Design review of a minibinder against UPF0102 protein Q8A57_03615

The site on UPF0102 protein Q8A57_03615, from Gammaproteobacteria, poses a mixed chemical problem. A binder has to cover nonpolar and aromatic side chains while also satisfying exposed backbone groups and nearby charges, on a surface made of helix, strand and loop. The binder here has 71 residues in three helices, with a loop leading into the third. Nothing is measured in a laboratory: every structure and outcome is a computed prediction.

Target sequence: MIFSIKPKHRKLQNPSAGAMAENRARSWLEKQGLQLLEKNYRTTRGEIDLIMQDGDTLVFVEVRMRQNERFATAAQSIDHRKQQRIISTAQHYLQAQGLWEKIPCRFDAICLQRDTDNGNGYRVEWLQNAFS

Starting binder sequence: DREERYRRKVRAYLRLFRRELPGVDAEELEEAVRRVVERLAREPGGPLGFRNARAVLEEVEAYLERQRRRR

Each design adds substitutions to the working design, the best so far, and replaces it only by ranking higher. Substituted residues always belong to the binder.

The first design is R5E/P44A/L57V. R5 in helix 1 grazes target K102, while P44 in the loop and L57 in helix 3 brush target E101 and N129, respectively. It scores far below the start, with no reliable binding pose. Such light contacts do not explain the loss.

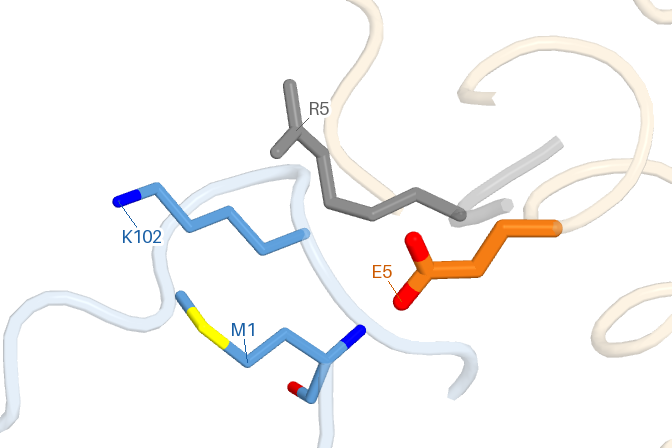
R5E near target M1 and K102, overlaid on the earlier pose, with the old side chain gray, the new one orange and target residues blue. The close-ups each come from a single predicted structure, whose polar contacts are dashed; some don't hold up in repeat predictions, and the text doesn't count them.

A53L/R54Q changes the beginning of helix 3. A53 makes a backbone-to-backbone hydrogen bond with target C105 and rests on R106; R54 hydrogen-bonds to target N129 and lies against F131 and S132. The predicted loss is large, and the model cannot place the binder with confidence. Leucine may crowd the backbone pairing, or glutamine may cover less of the target than arginine.

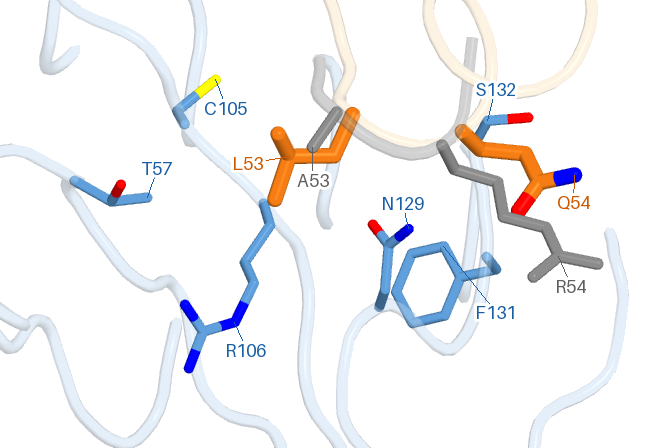
R54Q and A53L on the earlier pose, with target C105, R106, N129, F131 and S132.

K9V/Y13F/L14A falls within helix 1. K9 hydrogen-bonds to the backbone of target E101, both K9 and Y13 lean on target P104, and L14 has no lasting contact. The design ranks far lower, and its placement is uncertain. Shortening residue 9, removing the tyrosine hydroxyl or weakening the binder's own packing could each contribute.

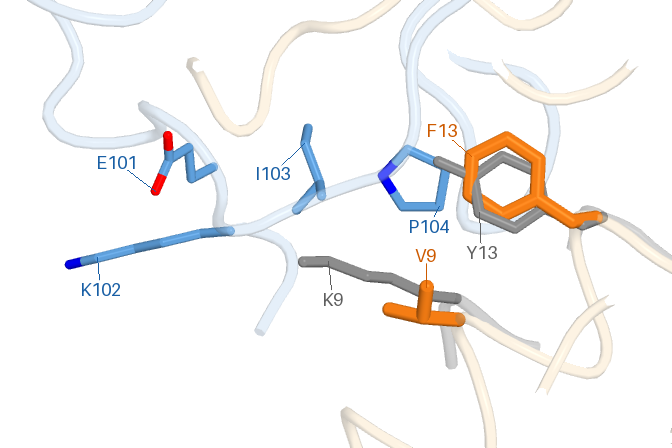
K9V and Y13F on the earlier pose, with target E101, K102, I103 and P104.

In R19W/G49A/R54L, helix 1 residue R19 starts with a hydrogen bond to target Q128, loop residue G49 skims target W100 and E101, and R54 sits by target N129. The combination is expected to hurt badly and yields no dependable complex. Leucine has no side-chain hydrogen-bond donor, but a bulky tryptophan or a less flexible loop is also a possible cause.

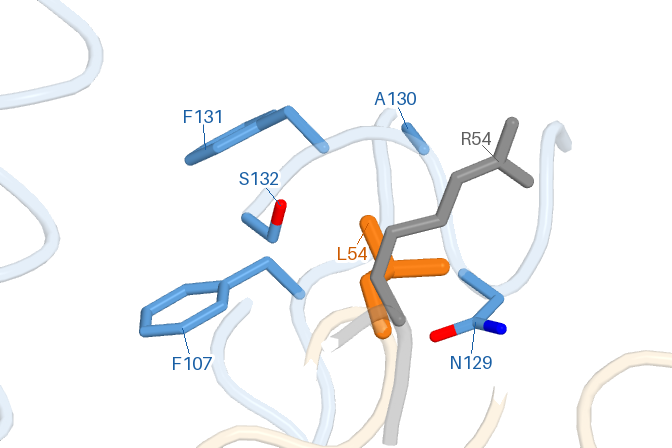
R54L on the earlier pose, with target F107, N129, F131 and S132.

R5L/Y13F/L16E alters the light touch of R5 on target K102, the contact of Y13 with target P104, and that of helix 1 residue L16 with target R106 and N129. It scores far below the working design, without a trustworthy pose. Glutamate might seem a partner for target R106, but partly burying a charge can cost more than the pairing returns. Y13F is another suspect.

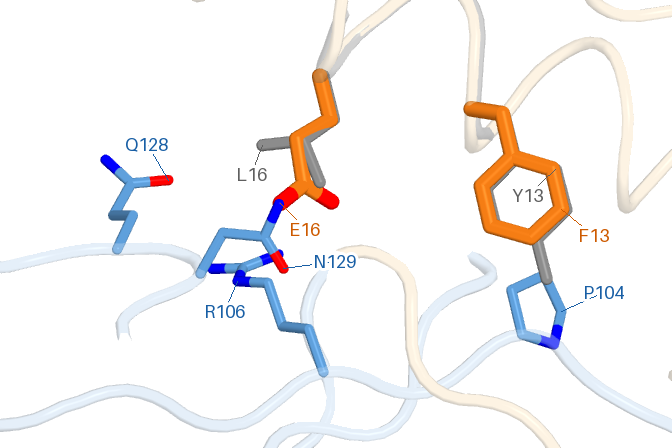
L16E and Y13F on the earlier pose, with target P104, R106, Q128 and N129.

F50N/R54Q pairs a loop substitution with another at the residue facing target N129. F50 lies in a largely hydrophobic patch formed by target I87, Q91, L94, W100, C105 and F107. A large predicted loss follows, with no settled arrangement. A small polar asparagine would probably leave that patch poorly covered, although R54Q may share the responsibility.

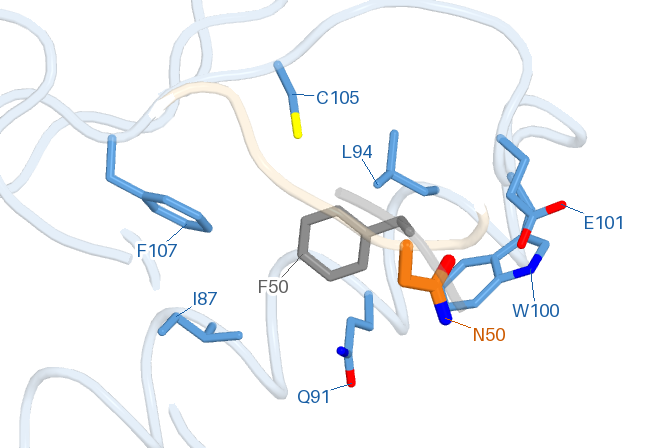
F50N on the earlier pose, with target I87, Q91, L94, W100 and F107.

K9F/Q67L replaces the lysine that reaches target E101 and P104, along with a helix 3 glutamine that has no regular target contact. This design ranks far higher and becomes the working design. F9 lies along target E101, K102, I103 and P104, while L67 stays out of the interface. The backbone hydrogen bond from binder G45 to target E101 disappears. Broad packing by the ring is the likeliest source of the gain, though L67 could help indirectly.

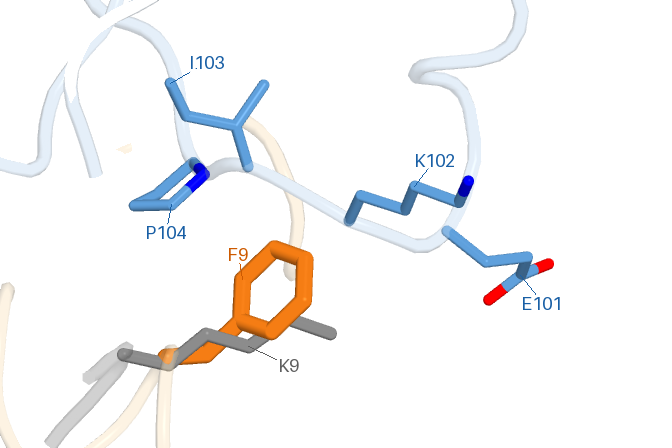
K9F beside target E101, K102, I103 and P104.

Y13I/L48V introduces two β-branched side chains. Y13 rests on target P104, and in this working design it is loop residue L48 that covers target I87, Q91, W100 and F107. The pair is expected to hurt severely, and no convincing pose emerges. Valine may be too short to fill the patch, and isoleucine lacks a flat ring to lay against proline.

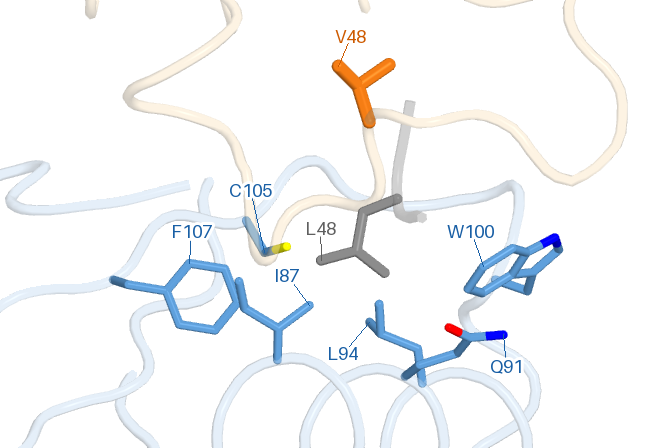
L48V on the earlier pose, with target I87, Q91, W100 and F107.

The next design is L16Q/R35A/R51G. L16 now only grazes target R106, and R35 in helix 2 has no stable target contact. Loop residue R51 lies on target W100, hydrogen-bonds to its backbone, and pairs main chains with target C105. The design scores below the working design. G51 keeps only the C105 pairing, and Q16 brushes target T57, R106 and N129. Binder R15 gains a salt bridge to target D54, but binder R19 approaches the like charge of target R106, and binder N52 leaves target F107 and S132. Losing the side chain at 51 plausibly matters most.

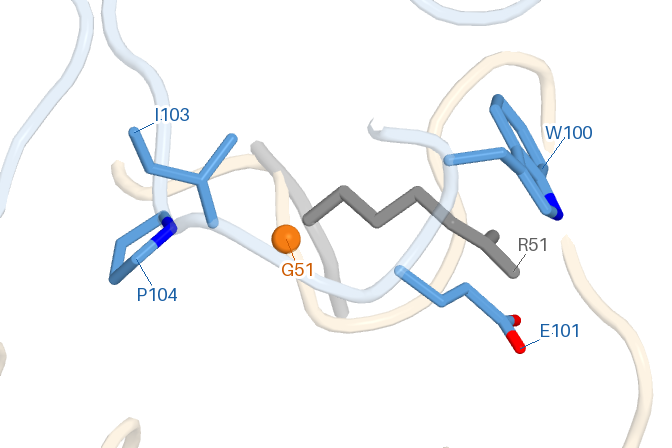
R51G beside target W100, E101, I103 and P104.

L16Q/G45S/R51Q revisits L16 near target R106 and R51 on target W100, and adds loop residue G45, now without a steady contact. The result is a predicted gain, and all three substitutions carry forward. Q51 hydrogen-bonds to the backbone of target L99, E101 and I103, lies against W100 and E101, and keeps the C105 pairing. Q16 remains marginal, S45 makes no lasting contact, and binder F50 picks up target E101. Because L16Q also appears in the previous design, Q51 is the likelier cause: its amide can both donate and accept hydrogen bonds, which suits a loop's exposed backbone.

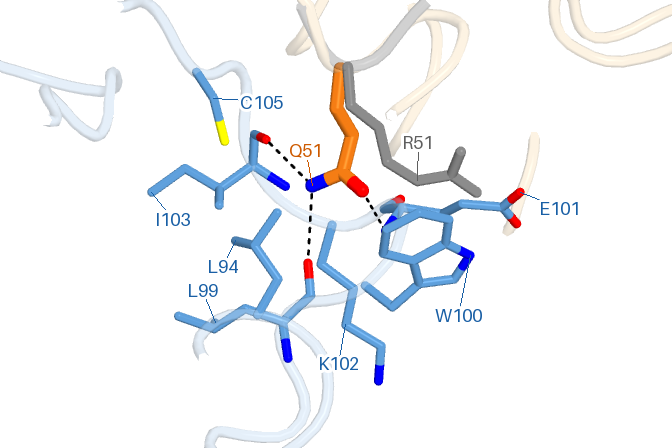
R51Q beside target L99, W100, E101, I103 and C105.

E38D/G46R/Q51L changes that glutamine in the target loop, plus E38 in helix 2 and G46 in the binder loop, neither of which holds a target contact. It ranks lower. L51 retains the packing on target W100 and E101 and the C105 pairing, but loses the side-chain hydrogen bonds, while binder P47 slips off target I87. D38 and R46 stay clear of the target. Similar bulk without the amide appears insufficient.

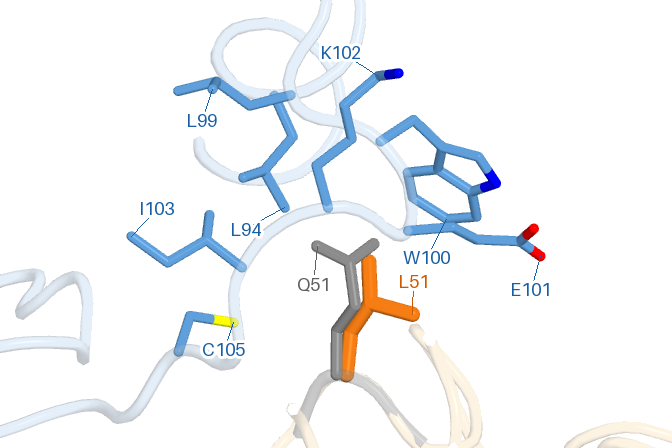
Q51L beside target L99, W100, E101, I103 and C105.

F9V/A12L/Q51Y involves F9 along target E101 to P104, helix 1 residue A12 on target P104, and Q51 with its backbone partners. The design falls far below the working design, and its pose is unreliable. Valine offers less surface than phenylalanine, while leucine and tyrosine may crowd close-fitting positions; the effects cannot be separated.

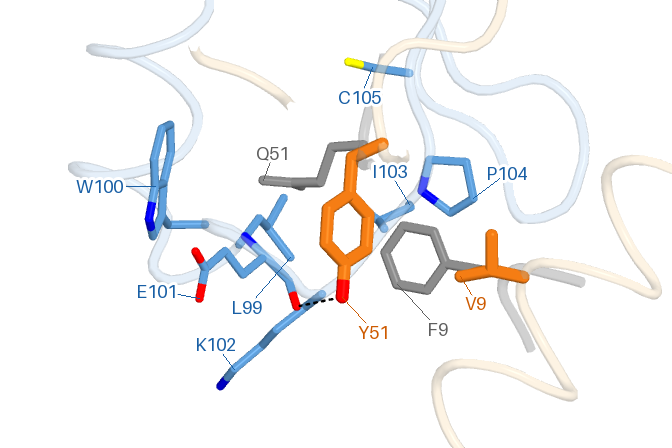
Q51Y and F9V beside target residues L99 through C105.

Q51N/R54S shortens both the amide that reaches target L99, E101 and I103 and the arginine that spans target N129, F131 and S132. The model predicts a loss. N51 touches target L94 and W100 and keeps the C105 pairing, but within the target loop it hydrogen-bonds only to E101. S54 hydrogen-bonds to target N129 and the F107 backbone, yet gives up F131. A new salt bridge from binder R5 to target E101 does not make up the difference. Reach seems to matter at one or both positions.

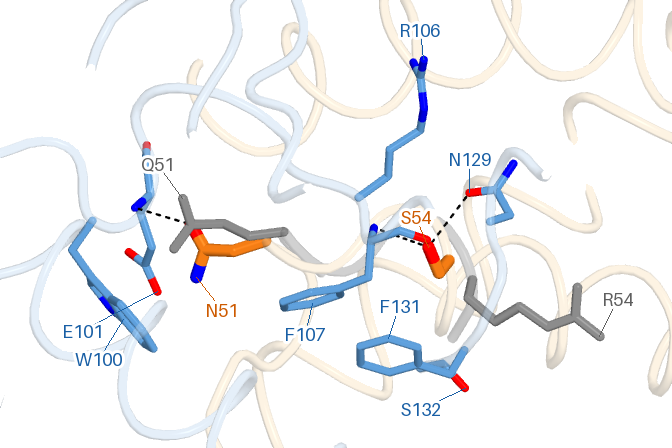
Q51N and R54S beside target W100, E101, F107, N129, F131 and S132.

Y13F/Q51I removes the hydroxyl from the ring on target P104 and the amide from the residue beside target W100. It ranks far lower, with no credible placement. Isoleucine cannot make the glutamine's hydrogen bonds, and its branching may fit poorly. Y13F has also accompanied large losses before, though never alone.

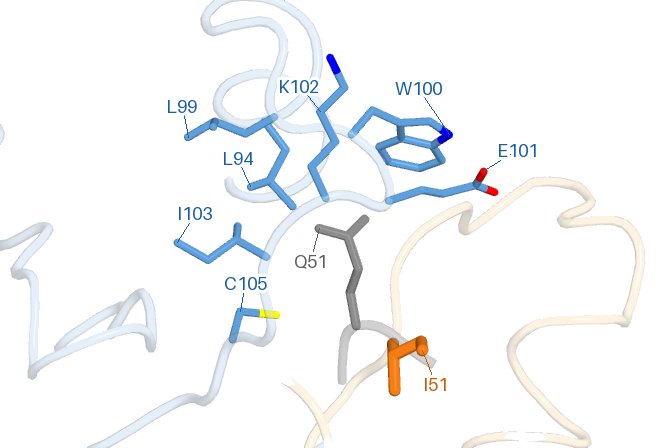
Q51I beside target L99, W100, E101, I103 and C105.

R15Y/F50Y/A53L changes a helix 1 arginine that forms a salt bridge with target D56, the phenylalanine now on target E101, and the alanine paired with target C105. The set is expected to hurt greatly and leaves the complex unresolved. Crowding at 53 would fit the earlier A53L result, but the salt bridge is also removed.

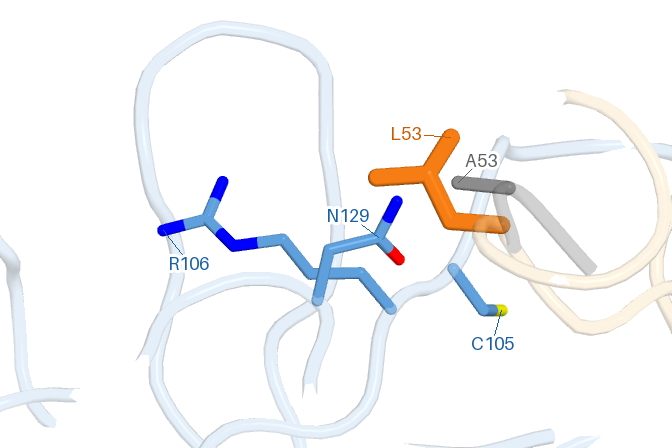
A53L on the earlier pose, with target C105, R106 and N129.

F50D/A53V again alters the residues against target E101 and against target C105 and R106. This too scores far below the working design, without a well-defined pose. Aspartate could repel target E101, and even valine may be too large where the two backbones meet.

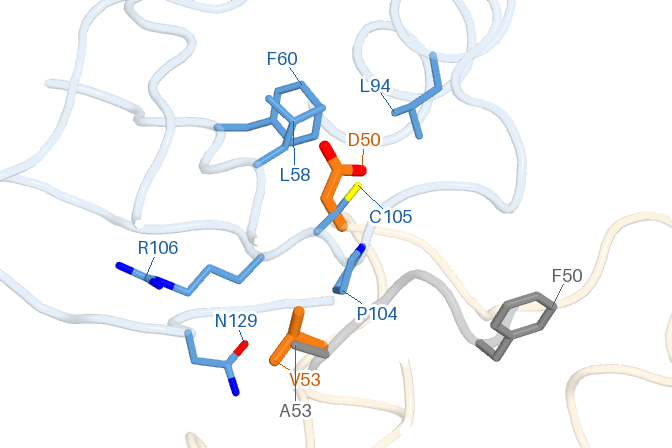
A53V and F50D on the earlier pose, with target L94, P104, C105, R106 and N129.

In R5K/Q16L/F50H, R5 starts with a hydrogen bond to the backbone of target E101, Q16 skims target R106 and N129, and F50 rests on target E101. The design scores above the working design and takes its place. The restored L16 sits firmly against target R106 and N129, H50 keeps the E101 contact, and K5 has no steady partner. Binder R8 gains packing on target D56 and P104, while F9 loses target E101 and R15 loses its salt bridge. Leucine against the nonpolar stem of the target arginine is a plausible benefit, though it is not isolated.

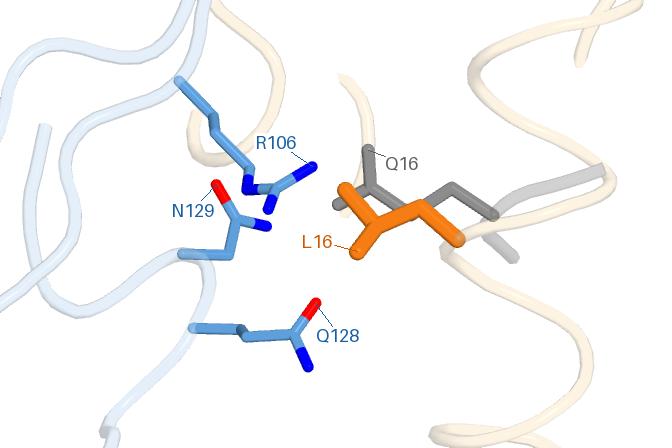
Q16L beside target R106, Q128 and N129.

R15Y/L16W/Q51Y puts aromatic rings in place of R15, now without a persistent contact, L16 on target R106 and N129, and Q51 in the target loop. The predicted loss is large, and the binder has no secure position. Tyrosine probably cannot reproduce the glutamine's fit, and tryptophan may be oversized at 16.

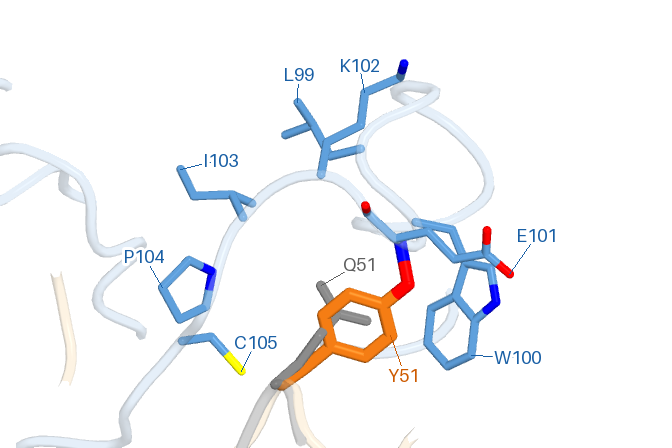
Q51Y beside target residues L99 through C105.

F9R/R15W/N52R changes F9 on target K102, I103 and P104, the unengaged R15, and loop residue N52 on target S132. It ranks far lower and gives no reliable pose. Arginine at 9 trades a flat nonpolar face for a charge near target K102, which may be costly, but either other substitution could also interfere.

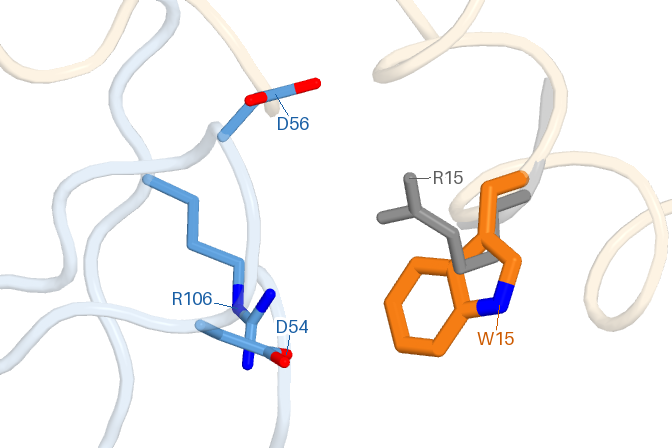
R15W on the earlier pose, with target D54, D56 and R106.

The best design overall carries R5K/K9F/G45S/F50H/R51Q/Q67L, with L16 back as it began. It ranks far above the start and has a confidently modelled interface, although whether it really binds is unknown.

Final binder sequence: DREEKYRRFVRAYLRLFRRELPGVDAEELEEAVRRVVERLAREPSGPLGHQNARAVLEEVEAYLERLRRRR

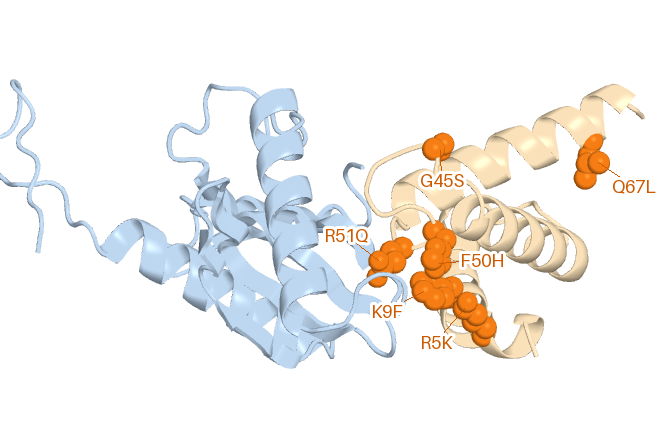
The final complex, with the target pale blue, the binder pale orange and side chains that differ from the start as orange spheres.

Every design changes several residues, so the preferences are inferences. The predictions favor a binder that pairs its backbone with target C105 through positions 51 and 53, with a small alanine at 53 and a glutamine at 51 to reach the backbone of target L99, E101 and I103. They favor nonpolar cover for target P104 from F9, A12 and Y13, and for the patch of target I87, Q91, W100 and F107 from P47 and L48. Leucine at 16 suits target R106 and N129, the long polar R54 spans target N129, F131 and S132, and R11 supplies a salt bridge to target D56. Position 50 accepts histidine once L48 covers the hydrophobic patch. The predictions argue against enlarging 53, shortening 48 or 54, replacing Y13, putting valine or a charge at 9, placing glutamate or tryptophan at 16, and exchanging Q51 for a shorter, nonpolar or aromatic side chain.